The target is a serine/threonine protein kinase from Brevibacillus laterosporus, or possibly one domain of it: MNLYNDMTEQELKHLLDNKMGKLLGEGNHGKVFELGDDYVIKYFIGRSYTEDYVALEALQESKFTPRLYAHVHDTYVVMEKVRGITLSDYLTINKTLPEGIETQVEELIREYAELGWQLPDLKEREHILWIEEDRAIKYIDFGVMDNFITVKERHPEFYKKTIDNQVKDSISVITKAKEFGIFV

The starting design is a minibinder of 66 residues with two helices: GAFTLEELEKFYDTLKDMHNDVSEIADEVLKAGGDNSEGLLEALSEIRSDLRHAKKQVARQLEKIP

Co-folded model of the target and the binder:
């Protein structure tokens, strides 16, 4: 068991025993539940998703990453509950995307890439939440992250090209989403 | 035989171009009549997912090149 950001075993046990809440999401790789007012817990299902934990831990210095509070190998992670809506929901409700969203998405991609991690393409998977209170985004699905640490080390010019292309493609997706009113 | 760095980079770029081509088809399908095209859009999304997986496998081969 690993604990982070001043979480104690006693606090975690209290949360697990008394504060498990509703199912927030379910996928091929796990289930996410509310845990008290300020946390979520993601239970791993079917196989180990070491990339989810590894990416989440490696990316903690980024402002775009939820705080990690606990990890139990092959069992679960506990992280910050991000109080936001997906960019897709924002688009549906508001008929456009937040001002400055392109800059924040570029910043997200480049910040994660500097640490050796790539997001999936926005067209395929969109797991970016908009937090209205902060007027800022956070990323929330680390199990789909691609680990490019070795490629970055061994082939830095190729790596840079792939990141520049991802940024360009992601800006194009945002532009088209605004035009069509939906992410395609 | 093993692949060269240049071959693997070309494979990666080719798969990226295929992914972009499939995305262009999805854009045209949506413009033409999205209401009746849900099954086709879903199939195109599955193709893009498979292409992403293939790109990831090429990247794993790139990791093996010194």
């Amino acid at each position: 068991m690993n604990l982070y950001n001043d979480m104690t075993e006693q606090e975690l046990k209290h949360l697990l025993d008394n504060k498990m809440g509703k199912l927030l999401g379910e996928g091929n790789h796990g289930k996410v539940f509310e845990l008290g007012d300020d946390y979520v817990i993601k239970y791993f299902i079917g196989r180990s998703y070491t990339e989810d934990y590894v990416a989440l831990e490696a990316l903690q210095e980024s402002k775009f990453t939820p705080r990690l509070y606990a990890h139990v190998h092959d069992t679960y992670v506990v992280m910050e509950k991000v109080r936001g809506i997906t960019l897709s929901d924002y688009l549906t409700i508001n008929k456009t995307l937040p001002e400055g969203i392109e800059t924040q998405v570029e910043e997200l991609i480049r910040e994660y890439a500097e640490l050796g991690w790539q997001l999936p393409d926005l067209k395929e998977r969109e797991h970016i939440l908009w937090i209205e209170e902060d007027r800022a985004i956070k990323y929330i699905d680390f199990g789909v992250m691609d680990n490019f640490i070795t490629v970055k080390e061994r082939h830095p010019e190729f790596y840079k090209k792939t990141i520049d292309n991802q940024v360009k493609d992601s800006i194009s997706v945002i532009t088209k989403a605004k035009e069509f009113g939906i992410f395609v | 035989g093993a692949f060269t760095l240049e071959e693997l980079e070309k494979f990666y770029d080719t798969l990226k171009d295929m992914h972009n081509d499939v995305s262009e088809i999805a854009d045209e399908v949506l413009k033409a009549g999205g209401d009746n095209s849900e099954g086709l859009l879903e199939a195109l999304s599955e193709i893009r997912s498979d292409l992403r997986h293939a790109k990831k496998q090429v990247a794993r081969q790139l990791e093996k090149i010194p």

The site runs from the target's V151, H155 and F158, past D169 and K176, to F180 and V184. Loops carrying P120, D121, D146 and F148 lie alongside. Throughout, residues numbered above 100 belong to the target and the rest to the binder. Every structure, gain, loss and tie described here is a computational estimate, not a measurement.

## Trial 1: positions 23 and 56

Problem: What does S23A+K56R do to the starting design?

Solution: The pair is predicted to be harmful. In helix 1, S23 rests against K123, which alanine only grazes. In helix 2, R56 keeps lysine's salt bridge to D146 and adds a hydrogen bond to the V144 backbone. These small changes do not explain the decline, and the starting design stays.

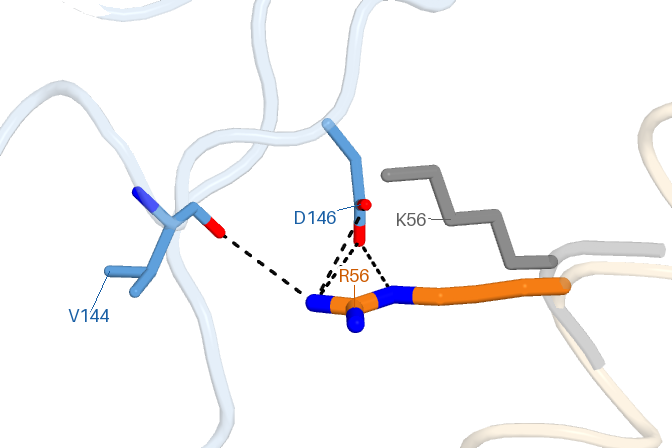
K56R beside the target's V144 and D146, with the old side chain gray, the new one orange and target residues blue. Throughout, dashed lines are the polar contacts of just the one model drawn; the text goes by what most predictions agree on, which may be fewer bonds.

## Trial 2: positions 16 and 62

Problem: How does the starting design respond to K16Y+L62I?

Solution: It becomes far more likely to bind, by the model. In helix 1, K16 forms a salt bridge with D169. Tyrosine hydrogen-bonds to that aspartate instead and lays its ring against N165 and D169. Near the end of helix 2, I62 keeps leucine's backbone hydrogen bond to H155 and its contact with F158, and also packs against H155.

Added packing may be the reason, though either substitution could supply the gain. Both carry forward in the new best design so far.

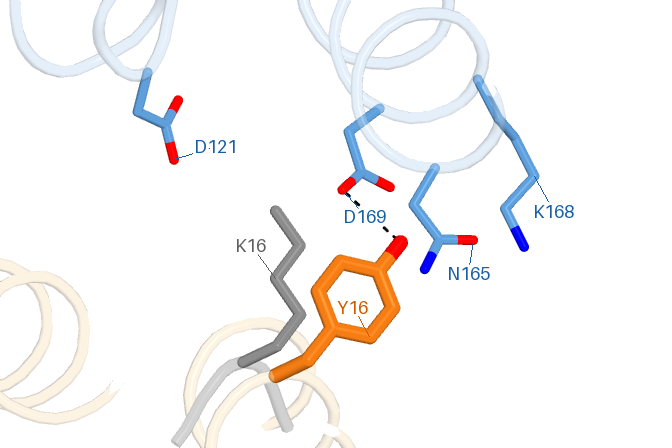
K16Y with the target's D121, N165, K168 and D169.

## Trial 3: positions 41 and 66

Problem: What happens with L41E+P66M?

Solution: The change is predicted to be harmless, with no real gain. L41 in helix 2 only brushes V184, and glutamate finds no lasting partner. At the binder's tip, methionine lies against R154, which proline scarcely reaches. Both positions seem peripheral, and neither substitution is kept.

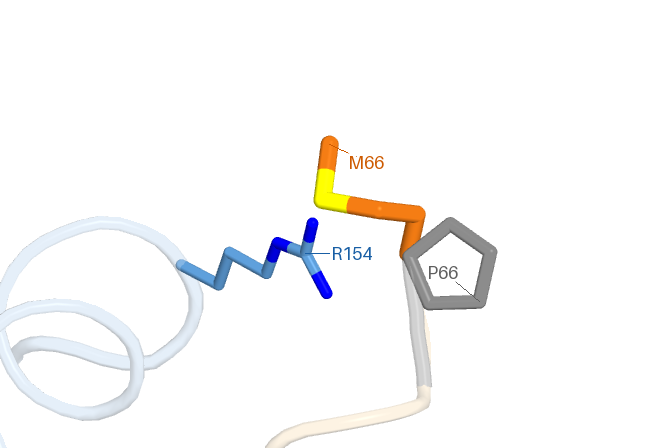
P66M next to the target's R154.

## Trial 4: positions 9 and 27

Problem: How does E9I+D27S, both in helix 1, fare?

Solution: This pair is predicted to be helpful. Isoleucine takes over glutamate's place against F158, and a hydrocarbon side chain plausibly suits that aromatic ring better. S27 trades aspartate's salt bridge with K176 for a hydrogen bond and loses contact with F180, while the binder's E24 picks up a salt bridge to K176. Both substitutions join the best design so far, their separate effects unknown.

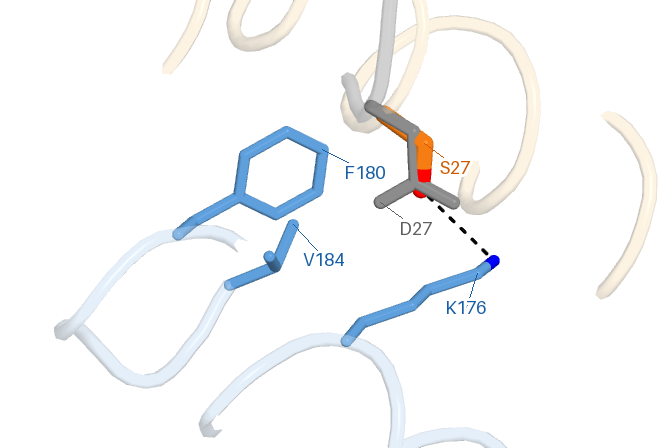
D27S with the target's K176, F180 and V184.

## Trial 5: positions 13, 26, 48 and 56

Problem: What comes of D13S+A26L+R48I+K56Q?

Solution: The variant is far less likely to bind, by the model. Neutral serine and glutamine give up the salt bridges from D13 to K161 and from K56 to D146. L26 and I48, at positions already on the fringe, offer almost nothing in return. The binder shifts, and R60 loses its hydrogen bond to the N147 backbone. Lost charge pairing is a plausible cause, and the set is dropped.

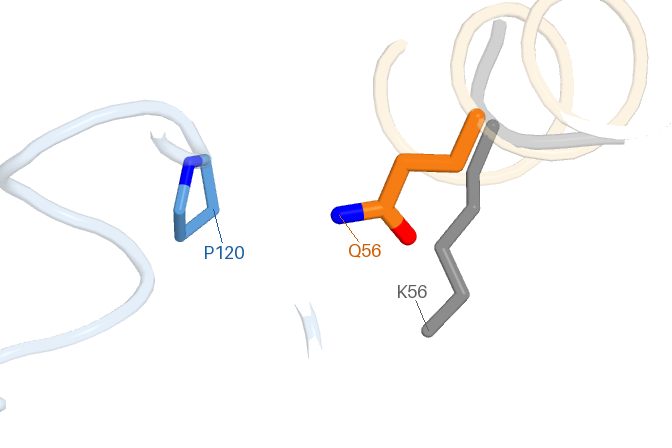
K56Q near the target's P120, with the old binder laid onto the new pose.

## Trial 6: positions 23 and 60

Problem: Where does S23I+R60T leave the design?

Solution: Less likely to bind, by the model. S23 has no stable partner at this stage, and isoleucine reaches K176. In helix 2, however, the long R60 lies against F148 and hydrogen-bonds to the N147 backbone, and the short threonine does neither. That loss may outweigh the new contact. The best design so far stands.

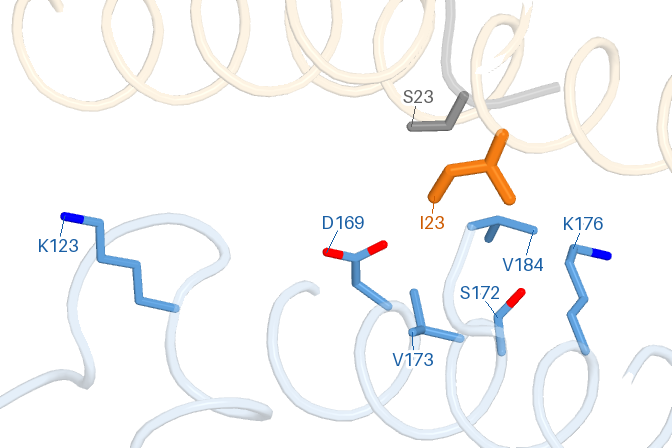
S23I among the target's K123, D169, S172, V173, K176 and V184.

## Trial 7: positions 31 and 48

Problem: What is the effect of K31R+R48H?

Solution: It is predicted to be harmless but no improvement. Late in helix 1, arginine preserves lysine's contact with F180 and adds a salt bridge to E179. H48 settles against K123, where R48 only skims V184. New contacts at the margins apparently count for little, and the pair is left behind.

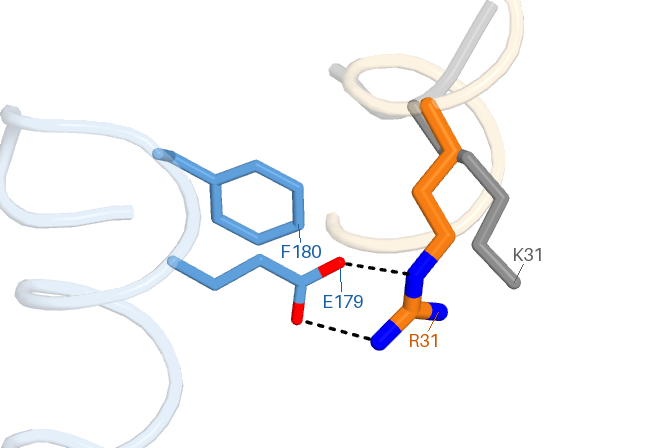
K31R beside the target's E179 and F180.

## Trial 8: positions 56 and 63

Problem: How does K56W+E63D, both in helix 2, compare with the best design so far?

Solution: The prediction is that it is very harmful. Tryptophan spreads over P120, D146 and F148 but cannot form lysine's salt bridge. D63, shorter than glutamate, hydrogen-bonds to T150 but loses the backbone hydrogen bond to R154. The bonds from Y16 to D169 and from R60 to N147 also disappear. Extra bulk seems a poor exchange for these polar links, and neither substitution stays.

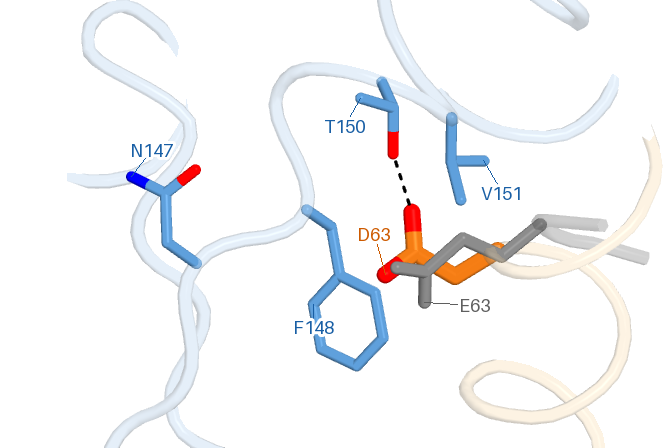
E63D with the target's N147, F148, T150 and V151.

## Trial 9: positions 13 and 66

Problem: What follows from D13K+P66L?

Solution: By the model, binding becomes far less likely. The variant cannot be placed reliably, so its contacts are unknown. D13 pairs with K161, and a lysine there would set positive charge against positive charge. That is a likelier culprit than the loss of P66, which hardly meets the target and gave way to methionine in trial 3 without predicted harm. Both are discarded.

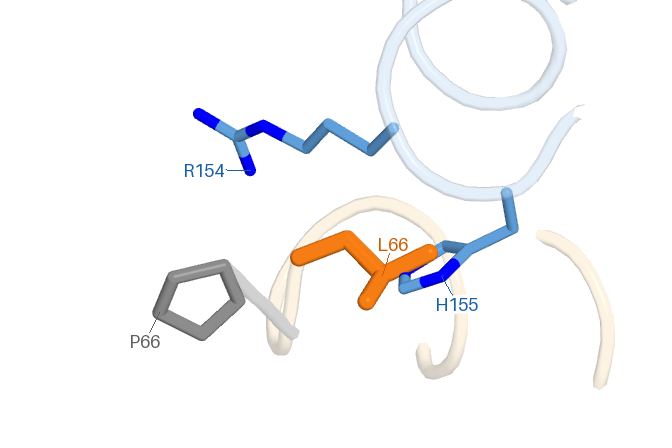
P66L near the target's R154 and H155, with the variant laid onto the earlier design's pose.

## Trial 10: positions 20, 48, 63 and 65

Problem: What does the model make of N20R+R48I+E63S+I65Y?

Solution: The set is predicted to be strongly harmful. In helix 1, N20 just reaches D169, whereas arginine sits near the like-charged K168. I48 makes no lasting contact. S63 loses glutamate's packing against T150, and in the tail Y65 loses isoleucine's against H155, though both keep their backbone bonds. R60 again lets go of N147. Repulsion and looser packing could both contribute, and nothing is kept.

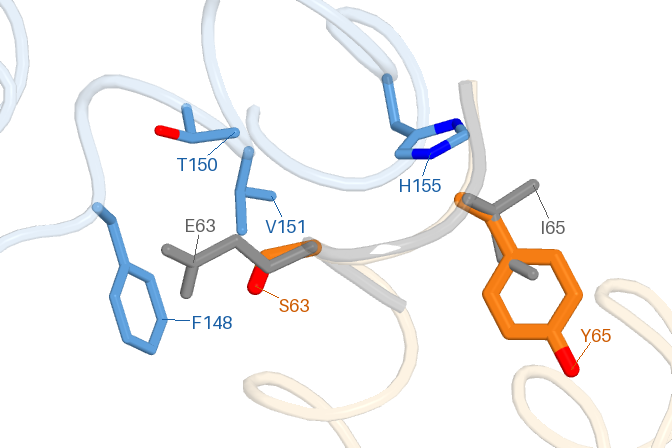
E63S+I65Y with the target's F148, T150, V151 and H155.

## Trial 11: positions 16 and 63

Problem: How does Y16F+E63T turn out?

Solution: This variant is much less likely to bind, by the model. Lacking tyrosine's hydroxyl, F16 loses D169 and touches only N165. T63 reproduces glutamate's contacts, yet R60 parts from both N147 and F148. Each replacement of E63 has now coincided with R60 losing its hydrogen bond, so the glutamate may help position that arginine. The best design so far is unchanged.

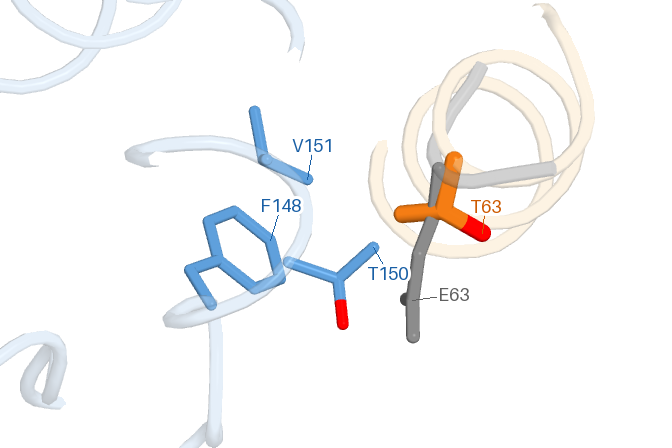
E63T beside the target's F148, T150 and V151.

## Trial 12: positions 12, 16, 23 and 52

Problem: What results from Y12E+Y16F+S23F+R52F?

Solution: Together they are predicted to be helpful. Where serine has no steady partner, F23 lies across S172, V173, K176 and V184. In helix 2, F52 keeps arginine's contact with D121 and adds P120. E12 retains tyrosine's contact with F158 but not T162. F16 packs against N165 and D169 without a hydrogen bond, while E24 and S27 lose their polar links to K176.

New nonpolar packing may pay for those losses, though no substitution is tested alone. Y16F also appeared in trial 11, so its hydroxyl is evidently dispensable in some settings. All four enter the best design so far.

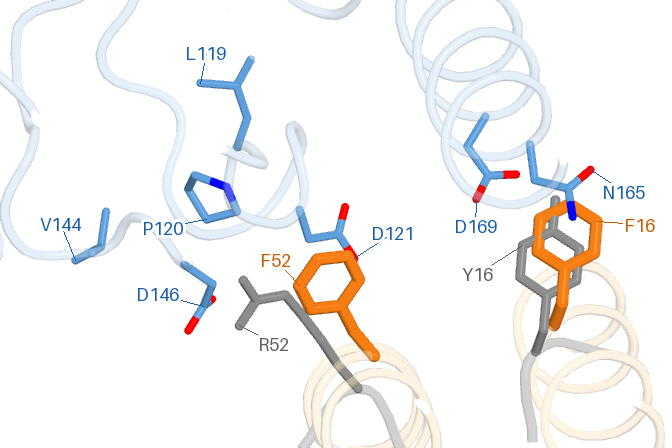
R52F+Y16F with the target's L119, P120, D121, V144, D146, N165 and D169.

## Trial 13: positions 23 and 62

Problem: What difference does F23V+I62M make?

Solution: Very little, as the pair is predicted to be harmless. Of phenylalanine's partners, the smaller valine retains only K176. Methionine keeps isoleucine's contacts and extends to V151, while E12 gains a hydrogen bond to N165. Gains may offset losses, or the ring at 23 may matter less than it appears to. Neither substitution is adopted.

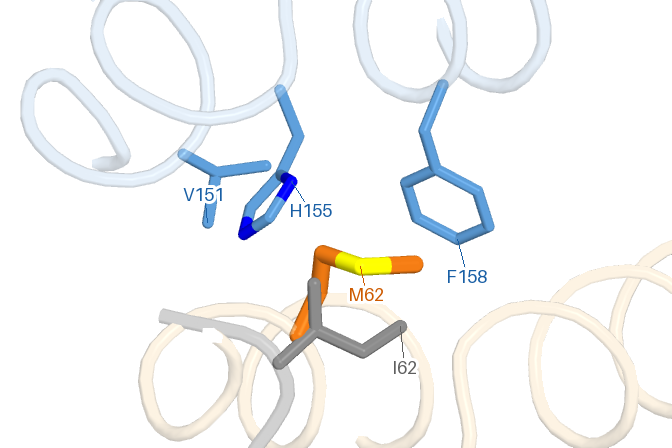
I62M with the target's V151, H155 and F158.

## Trial 14: positions 23 and 30

Problem: How does the design take F23L+L30M?

Solution: It is about as likely to bind as before, by the model. L23 loses K176 but still covers S172, V173 and V184. Late in helix 1, M30 meets F180, I182 and V184 just as leucine does. Swapping one sizeable hydrophobic side chain for another seems tolerated here, and the best design so far remains.

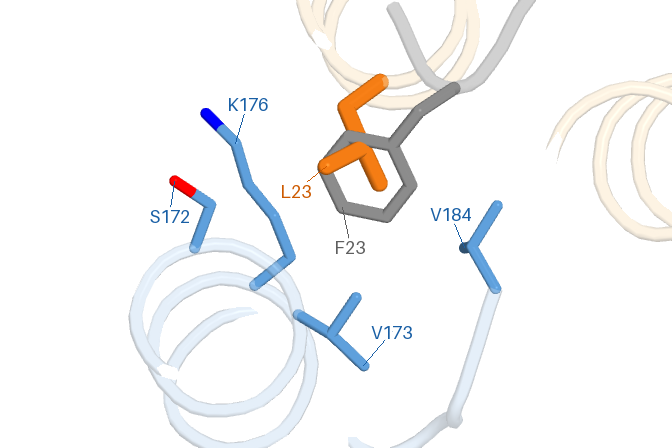
F23L against the target's S172, V173, K176 and V184.

## Trial 15: positions 23 and 30

Problem: And what about F23V+L30Q?

Solution: This combination is predicted to be harmful. V23 again holds only K176. Q30 touches the same residues as leucine but puts a polar amide against the greasy F180, I182 and V184. Salt bridges appear from E24 to K176 and from R48 to D121, without rescuing the result. F23V was tolerated in trial 13, so glutamine is the stronger suspect, although I62M may have compensated there. The pair is not kept.

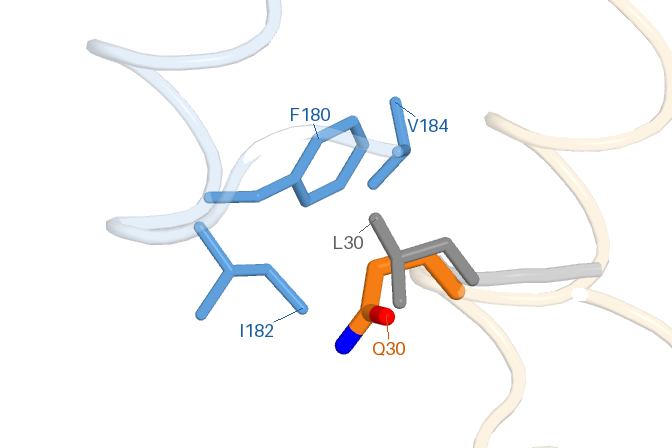
L30Q against the target's F180, I182 and V184.

## What this target wants

The overall best is the design from trial 12, which carries E9I+Y12E+Y16F+S23F+D27S+R52F+L62I. By the model, it is far more likely to bind than the starting design, and its interface is predicted with confidence.

Its sequence is: GAFTLEELIKFEDTLFDMHNDVFEIASEVLKAGGDNSEGLLEALSEIRSDLFHAKKQVARQIEKIP

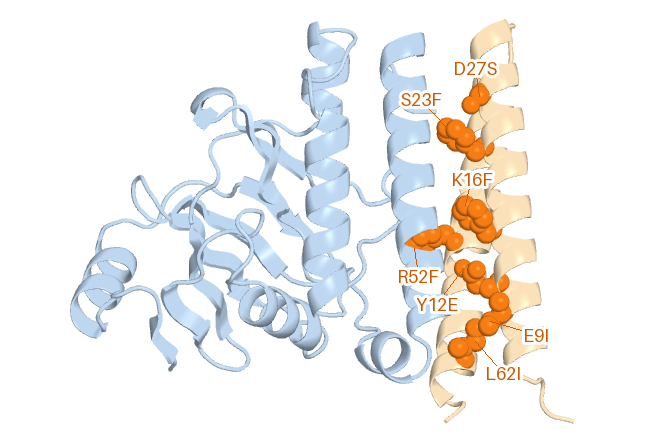
The whole final complex, with the target pale blue, the binder pale orange and side chains that differ from the start as orange spheres.

Because substitutions always came in groups, the preferences at single positions are inferences. The predictions favor nonpolar packing at both ends of the site. At one end, I9, isoleucine or methionine at 62, and I65 cover H155 and F158. At the other, leucine or methionine at 30 meets F180, I182 and V184. Between them, the favored designs have an aromatic ring at 16 over N165 and D169, a hydrophobic residue such as phenylalanine or leucine at 23, and F52 against P120.

The predictions also favor keeping a set of charged residues: D13 opposite K161, K56 opposite D146, R60 reaching N147 and F148, and E63 beside T150 and V151. Every variant that replaced one of these fared worse, even with a replacement of the same charge.

They argue against placing positive charge near K161 or K168, putting a polar side chain at 30, or giving up a charged anchor for bulk. Extra contacts from peripheral positions such as 48 and 66 bring no evident predicted benefit.